An anti-sigma factor antagonist from a Phycisphaerae bacterium presents a mixed chemical problem: its largely helical site sets hydrophobic side chains among polar and charged ones. A binder must cover the greasy surface without stranding polar groups away from water or a partner. The binder here is a nanobody. All structures and binding outcomes below come from computation, not experiment.

Target sequence, possibly one domain of the protein: MTKMLQVDEVGGVIEVGFLEKNILDESNIQQVGEELNAAVEGKPTPQLILDFGNVEHLSSAALGILITMNNRVKDVGGKMCLANIRPQIFEIFKITKLDRIFTVHETAKAAREDLN

Starting nanobody: QVQLQESGGGLVQPGGSLRLSCAASGSTSSIILTGWYRQAPGKQRELVAAITSDGVTIYADSVKGRFTISRDNAKNTVYLQMNSLKPEDTAVYYCTANLEGSPRVYWGQGTQVTVSS

The predicted pose of the binder on its target:
């Protein structure tokens, strides 16, 4: 399968970008989950930013992957922030009340400042 | 703080049904999301279904059309109705709760579901 995520670690923070605009089908959603798990593997208290700047469409099934990673990170004392979510995508978070569970910032820079 | 108690697990034949219950006690008014996870031997925990305090539901693709999550607010209980069960649904099922603004995830102790001939 095509690589779905760009993963960079700078100053102890793992920044994740999405390489595909559409996170809709089951195989792509599963691949995102696998790549996220790999990105935090070996990190006892991961500090993670998910940058949604390239994401134009996100299915409700993909929200399950985000919930799972968020809970995994919280469970070990880490932190996960979401950044650059387009307004139409953010409506999905508001409708599902997930905006109250996730830490969301306008920009990746603001997210990085929150992690510090 | 919140305490979660699962019940309703057991042994069932393929094609059968079970209904899991997750009763919440404590500071239950702060719960924003209640979820069901499962963990099969040798595998990582995976989200099965979740329901928000407003009743919006989220399902893993592997269970869509077979499982239904619902909530009874008067009893502070969330249910997972599991129909058309398959051997690959065999796992320990855990209830979880996320509270508004809290860094902590609350977990139940788990209930075993076994689907076998």
């Amino acid at each position: 399968m095509t690589k779905m995520l760009q993963v960079d670690e700078v100053g102890g923070v793992i920044e994740v970008g999405f390489l595909e605009k559409n996170i809709l089908d089951e195989s792509n959603i599963q691949q995102v989950g696998e790549e996220l798990n790999a990105a935090v593997e070996g990190k006892p208290t991961p500090q993670l930013i998910l940058d949604f700047g390239n994401v134009e469409h996100l299915s409700s099934a993909a929200l399950g992957i985000l919930i799972t990673m968020n809970n995994r990170v919280k469970d070990v004392g880490g932190k996960m922030c979401l950044a650059n979510i387009r307004p139409q995508i953010f409506e999905i978070f508001k409708i599902t009340k997930l905006d109250r569970i996730f830490t969301v910032h306008e920009t990746a820079k603001a997210a990085r400042e929150d992690l510090n | 703080q919140v305490q979660l108690q699962e019940s309703g697990g057991g042994l069932v034949q393929p094609g059968g049904s079970l209904r899991l219950s997750c009763a919440a006690s404590g500071s239950t008014s702060s719960i924003i999301l209640t979820g069901w996870y499962r963990q099969a031997p040798g595998k990582q925990r995976e989200l099965v279904a979740a329901i928000t305090s407003d009743g919006v539901t989220i399902y893993a693709d592997s269970v869509k059309g077979r499982f239904t999550i619902s909530r009874d607010n008067a009893k502070n209980t969330v249910y997972l109705q599991m129909n058309s069960l398959k051997p690959e649904d065999t796992a320990v099922y855990y209830c979880t709760a996320n509270l508004e603004g809290s860094p902590r995830v609350y977990w139940g102790q788990g209930t075993q579901v076994t689907v076998s001939s």

Numbering is sequential along each chain, not by an antibody scheme. Initially, the binder's CDR1 loop meets target Ile67, Leu98, Arg100 and Ile101, CDR2 meets Thr96 and Lys97, and CDR3 reaches Asn71 and Lys74. Each candidate mutates the working design, the best so far, and is compared with it.

## Candidate 1

Changing isoleucine 32 to tryptophan in CDR1 and proline 103 to tryptophan in CDR3 gives a much poorer predicted binder. Binder Ile32 originally rests against target Arg100 and Ile101, while Pro103 grazes target Lys74. The candidate cannot be placed reliably, so its contacts are unknown, though two bulky rings may be hard to accommodate. The starting design is retained.

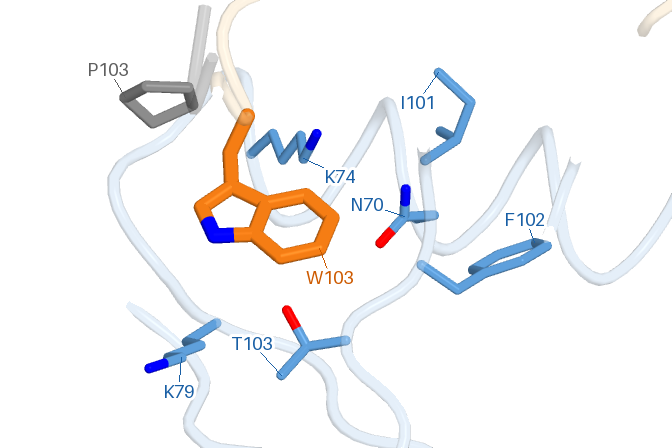
Proline 103 to tryptophan, overlaid on the earlier pose near target Asn70, Lys74 and Phe102, with the old side chain gray, the new one orange and target residues blue. In every panel, a dashed line is a polar contact in that particular model; the text follows the consensus of the predictions, so the two can differ.

## Candidate 2

With glycine 101 to asparagine in CDR3, predicted binding is stronger. The glycine only brushes target Arg100, whereas the asparagine forms a backbone-to-backbone hydrogen bond with it. Binder Leu33 also gains contact with target Ile101. Since the new bond uses main-chain atoms, the benefit may come from replacing a flexible glycine and settling the loop. This becomes the working design.

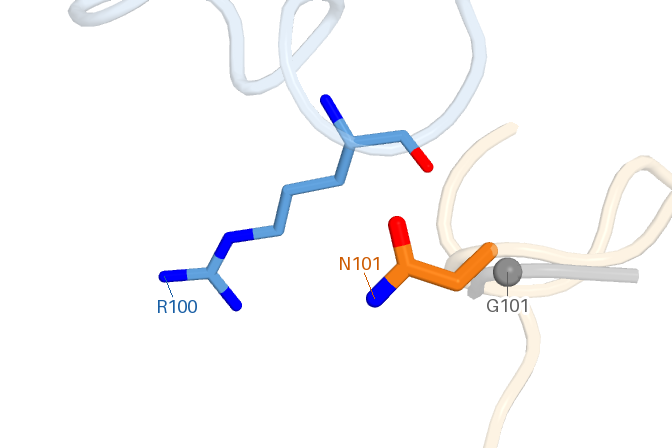
Glycine 101 to asparagine, with target Arg100.

## Candidate 3

Leucine 33 to isoleucine in CDR1, together with valine 56 to phenylalanine in CDR2, is predicted to stabilize the complex. Ile33 keeps the leucine's hydrophobic partners, target Ile67, Leu98 and Ile101. Val56 only skims target Ile95 and Thr96, but the larger Phe56 lies against Ser60, Leu63 and Thr96. Binder Tyr37, in the framework, gains a hydrogen bond to target Thr68. Fuller surface coverage plausibly helps, although neither mutation is tested alone. Both are carried forward.

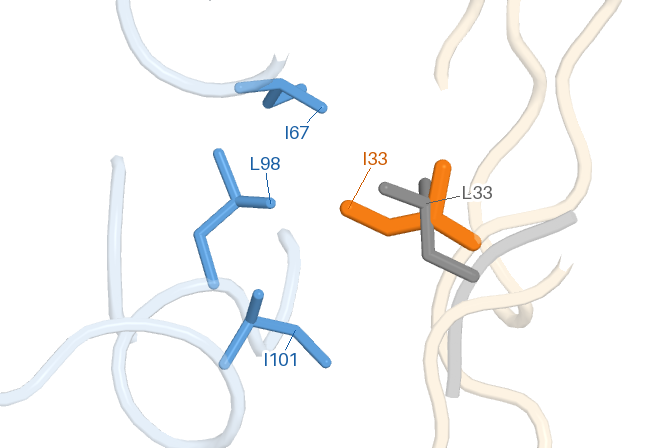
Leucine 33 to isoleucine, with target Ile67, Leu98 and Ile101.

## Candidate 4

The modelled interaction gets much weaker with isoleucine 58 to threonine in CDR2. Ile58 lightly touches target Ser60, Leu63, Gly64 and Ile67. Thr58 stays near Ser60 and Gly64 and approaches Ala61, but no longer reaches Leu63 or Ile67. Binder Tyr37 loses its bond to target Thr68. Even light hydrophobic cover appears valuable here, and the mutation is dropped.

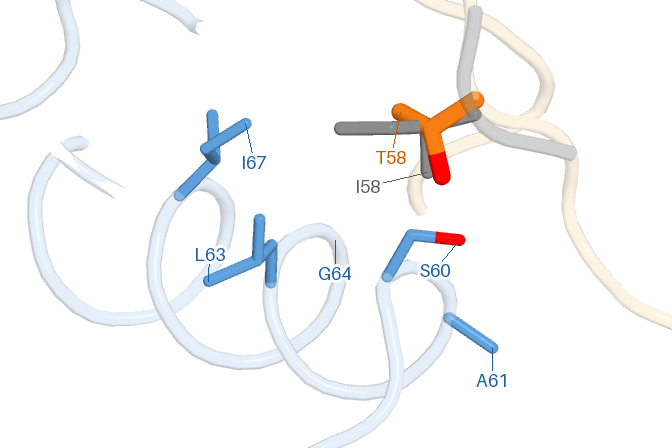
Isoleucine 58 to threonine, with target Ser60, Leu63, Gly64 and Ile67.

## Candidate 5

Combining isoleucine 33 to glutamate in CDR1 with glutamate 100 to glutamine in CDR3 makes predicted binding far weaker. In the working design, Ile33 sits against the target's hydrophobic patch and Glu100 forms a salt bridge with target Arg100. No dependable binding geometry emerges for the candidate. Burying a charge and neutralizing a salt-bridge partner could each be costly, and neither mutation is kept.

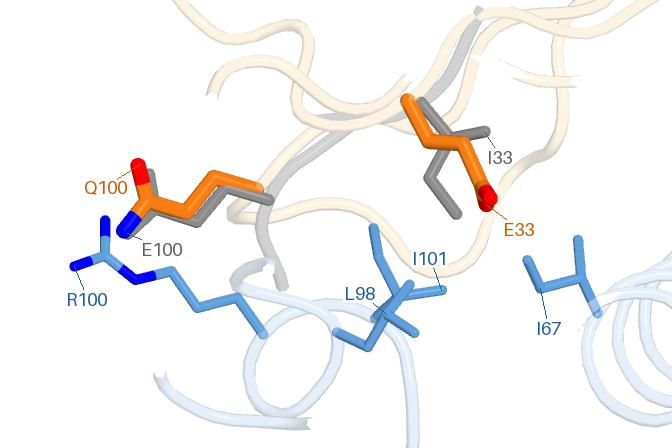
Isoleucine 33 to glutamate and glutamate 100 to glutamine, overlaid on the earlier pose with target Ile67, Leu98, Arg100 and Ile101.

## Candidate 6

Asparagine 98 to aspartate in CDR3 leaves predicted binding essentially unchanged. Binder Asn98 hydrogen-bonds to target Asn71 and contacts target Ile101. Asp98 keeps only the Ile101 contact, and the bond from binder Tyr37 to target Thr68 also disappears. The two side chains are nearly identical in shape, suggesting that fit matters more here than these hydrogen bonds. The working design stays as it is.

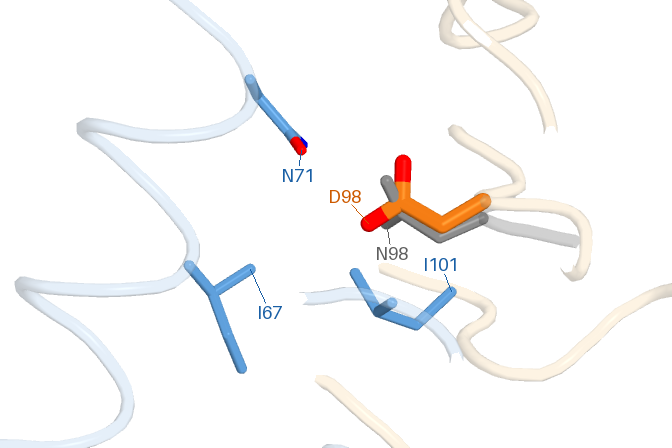
Asparagine 98 to aspartate, with target Ile67, Asn71 and Ile101.

## Candidate 7

A candidate with threonine 52 to tyrosine in CDR2 and glutamate 100 to phenylalanine in CDR3 is expected to be a much weaker binder. Thr52 has only marginal contact with target Thr96, while Glu100 pairs with target Arg100. The mutant's placement is too uncertain to assign contacts. Phenylalanine cannot form the salt bridge, and tyrosine may crowd its site. Both are discarded.

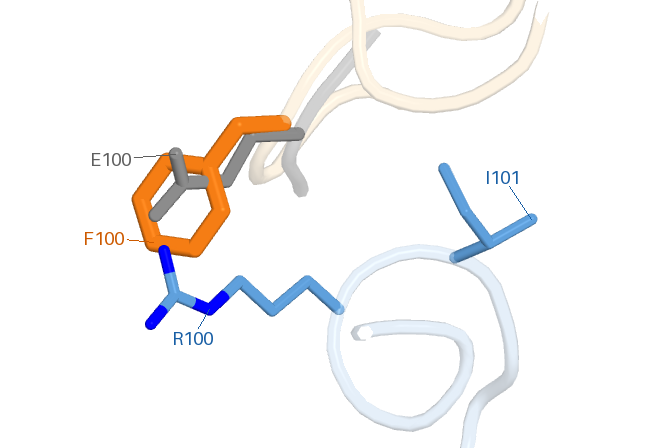
Glutamate 100 to phenylalanine, overlaid on the earlier pose with target Arg100 and Ile101.

## Candidate 8

Two CDR3 mutations, asparagine 98 to glutamate and proline 103 to leucine, are predicted to destabilize the complex severely. The original residues meet target Asn71 and Ile101, and the edge of Lys74, respectively. Modelling yields no trustworthy arrangement for their replacements. A longer side chain at 98 may fit badly, or losing proline may loosen the loop. Neither is adopted.

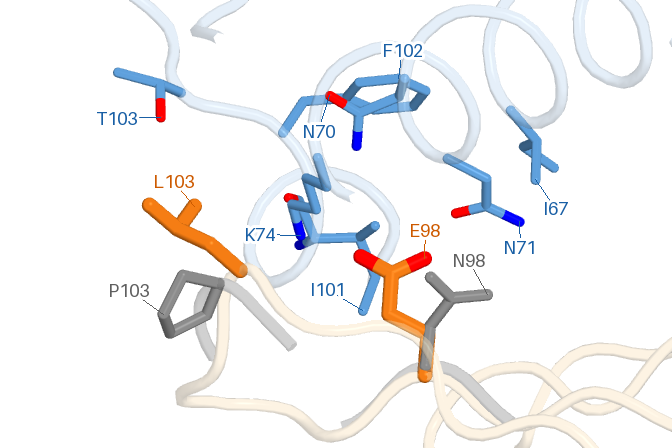
Asparagine 98 to glutamate and proline 103 to leucine, overlaid on the earlier pose with target Asn71, Lys74 and Ile101.

## Candidate 9

Serine 53 to aspartate in CDR2, paired with asparagine 101 to aspartate in CDR3, yields a poorer predicted binder. Asp53 turns a glancing contact with target Lys97 into a salt bridge, and Asp101 preserves the backbone bond to target Arg100. These contacts do not explain the decline. Repulsion is possible, since the new acids adjoin binder Asp54 and Glu100. The pair is set aside.

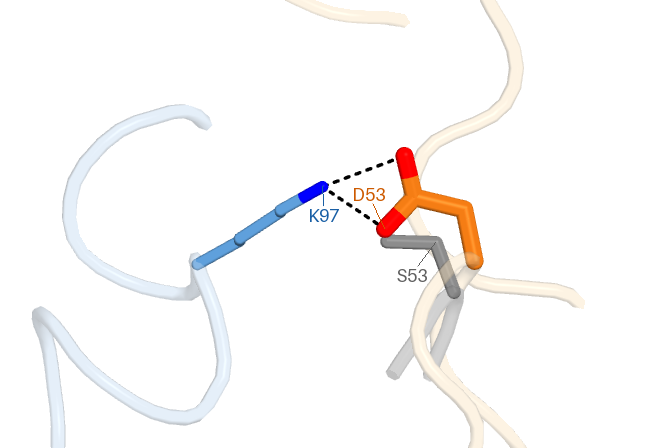
Serine 53 to aspartate, with target Lys97.

## Candidate 10

Predicted binding is about the same after isoleucine 33 to leucine in CDR1 and serine 53 to tryptophan in CDR2. Leu33 covers the same target residues as Ile33. Unlike the serine, Trp53 lies along target Thr96 and Lys97 and hydrogen-bonds to the backbone of Ile95. Binder Tyr37, however, loses its bond to target Thr68. Gains and losses may cancel, and the working design is unchanged.

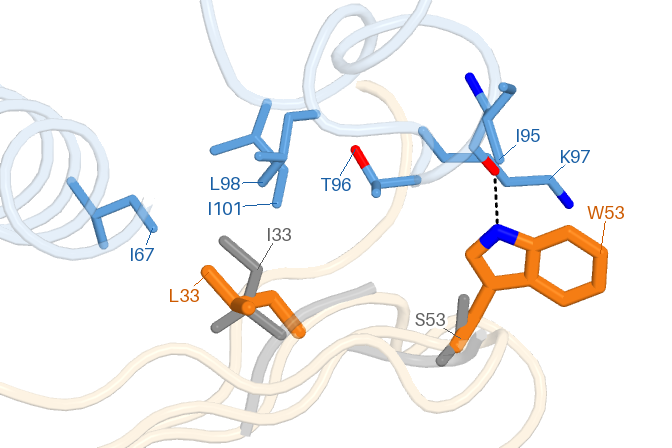
Isoleucine 33 to leucine and serine 53 to tryptophan, with target Ile67, Ile95, Thr96, Lys97, Leu98 and Ile101.

## Candidate 11

Asparagine 98 to methionine in CDR3 makes the modelled interaction much weaker. Met98 touches target Asn71 and Ile101 but lacks the hydrogen bond to Asn71. Aspartate gives up that bond without a clear penalty, so methionine's greater length or nonpolar character is the likelier cause. Asn98 is retained.

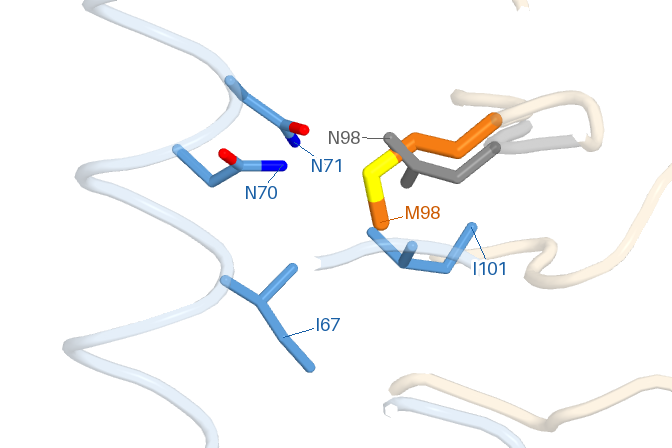
Asparagine 98 to methionine, with target Ile67, Asn71 and Ile101.

## Candidate 12

With glutamate 100 to isoleucine in CDR3, the nanobody is expected to be a far weaker binder. Ile100 still rests against target Arg100, but the salt bridge is gone. This single mutation suggests that contact with the arginine cannot substitute for charge pairing. Glu100 stays.

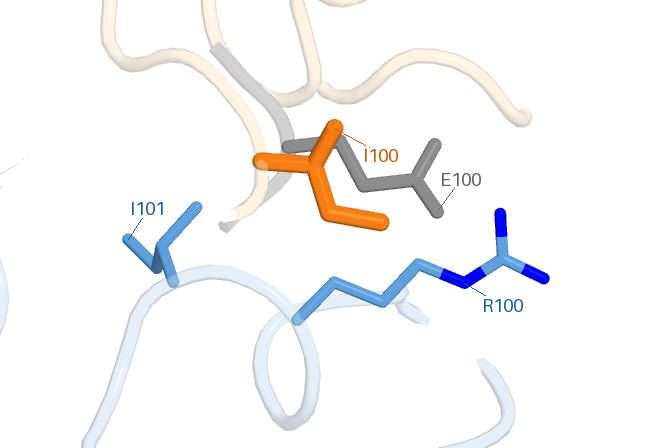
Glutamate 100 to isoleucine, with target Arg100 and Ile101.

## Candidate 13

Threonine 52 to isoleucine and aspartate 54 to asparagine, both in CDR2, produce a better predicted binder. Where Thr52 grazes target Thr96, Ile52 fits against both Thr96 and Leu98. Position 54 trades contact with target Lys97 for Thr96, and binder Lys64, in the framework, gains a salt bridge with target Glu26. Wider hydrophobic coverage is a reasonable explanation, but the contributions cannot be separated. Both mutations enter the working design.

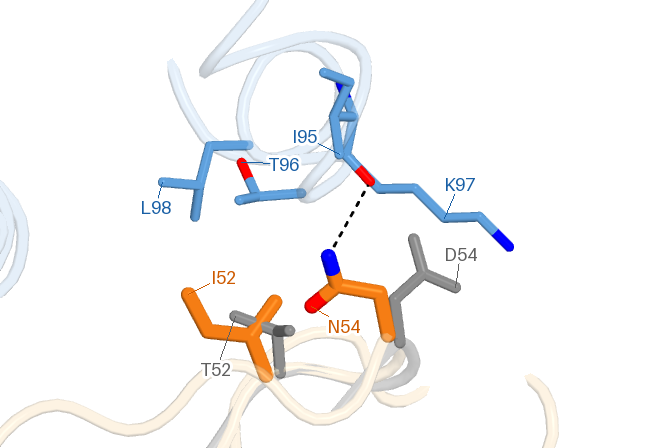
Threonine 52 to isoleucine and aspartate 54 to asparagine, with target Thr96, Lys97 and Leu98.

## Candidate 14

Isoleucine 32 to alanine in CDR1, with phenylalanine 56 to leucine in CDR2, is predicted to destabilize the complex greatly. In the working design, Ile32 now contacts target Lys97 and Ile101, and Phe56 contacts target Ser60. The candidate has no well-defined bound position. Both mutations shrink a side chain and may remove needed packing, and neither is kept.

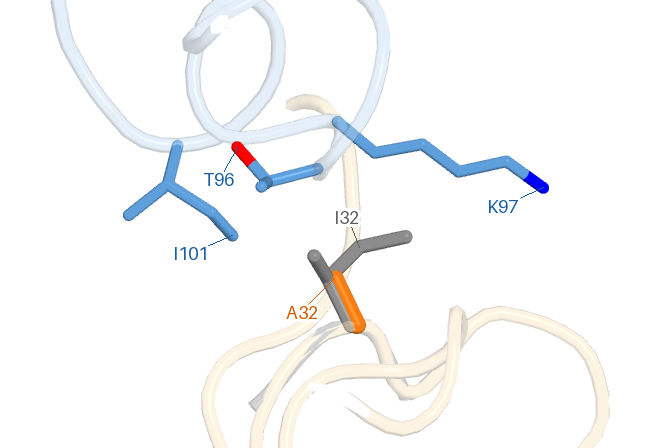
Isoleucine 32 to alanine, overlaid on the earlier pose with target Thr96, Lys97 and Ile101.

## Candidate 15

Predicted binding is much weaker with asparagine 98 to histidine and proline 103 to aspartate in CDR3. His98 keeps the hydrogen bond to target Asn71 but loses contact with target Ile101. Asp103, like the proline, only brushes target Lys74. Binder Lys64 loses its salt bridge to target Glu26, and framework Trp107 its hydrogen bond to target Asp75. These wider losses suggest a shifted fit, for which either mutation could be responsible. Both are dropped.

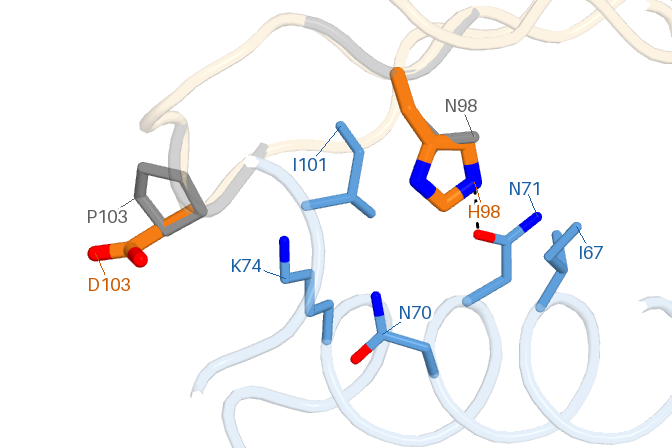
Asparagine 98 to histidine and proline 103 to aspartate, with target Asn71, Lys74 and Ile101.

## Candidate 16

Isoleucine 52 to valine in CDR2 and glutamate 100 to aspartate in CDR3 give a far poorer predicted binder. Val52 loses target Leu98 and only skims Thr96 and Lys97. Asp100 retains the salt bridge with target Arg100, while binder Ile32 and Phe56 gain contacts with target Arg100 and Leu63, respectively. Lost packing at 52 may be the cause, but the shorter acid could also strain CDR3. The working design is retained.

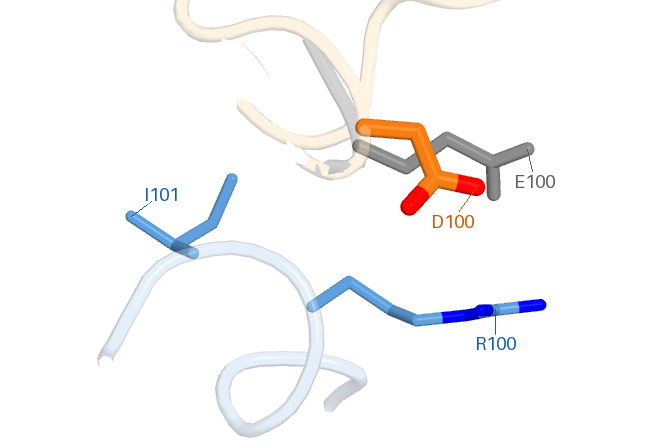
Glutamate 100 to aspartate, with target Arg100 and Ile101.

## The resulting design

Candidate 13 is the best overall, with a confidently modelled interface and much stronger predicted binding than the start. It carries leucine 33 to isoleucine, threonine 52 to isoleucine, aspartate 54 to asparagine, valine 56 to phenylalanine and glycine 101 to asparagine.

Final nanobody: QVQLQESGGGLVQPGGSLRLSCAASGSTSSIIITGWYRQAPGKQRELVAAIISNGFTIYADSVKGRFTISRDNAKNTVYLQMNSLKPEDTAVYYCTANLENSPRVYWGQGTQVTVSS

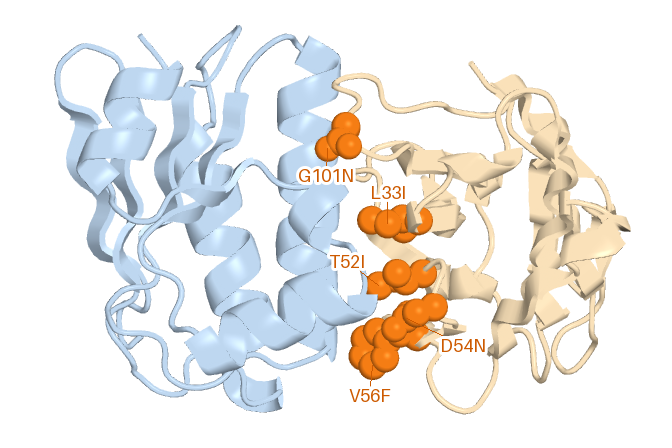
The final complex, with the target pale blue, the binder pale orange and side chains that differ from the start as orange spheres.

## What the target asks of a binder

The predictions favor hydrophobic cover over target Leu63, Ile67, Leu98 and Ile101, supplied by isoleucines at binder positions 32, 33, 52 and 58, with Phe56 alongside at target Ser60. Leucine also appears acceptable at 33. Among these positions, only 58 is tested alone.

In CDR3, they favor glutamate at 100 to pair with target Arg100, asparagine at 101 with its backbone bond to the same arginine, and a compact polar residue, asparagine or aspartate, at 98. The framework adds polar links, from binder Tyr37 to target Thr68 and Asn71, Lys64 to target Glu26, and Trp107 to target Asp75.

The predictions disfavor shrinking the hydrophobic side chains or making them polar, enlarging position 98, and removing the charge at 100. Replacing binder Pro103 also warrants caution, although it is only tested alongside other mutations. An extra salt bridge or bulky contact at 53 brings no predicted gain in the combinations tried.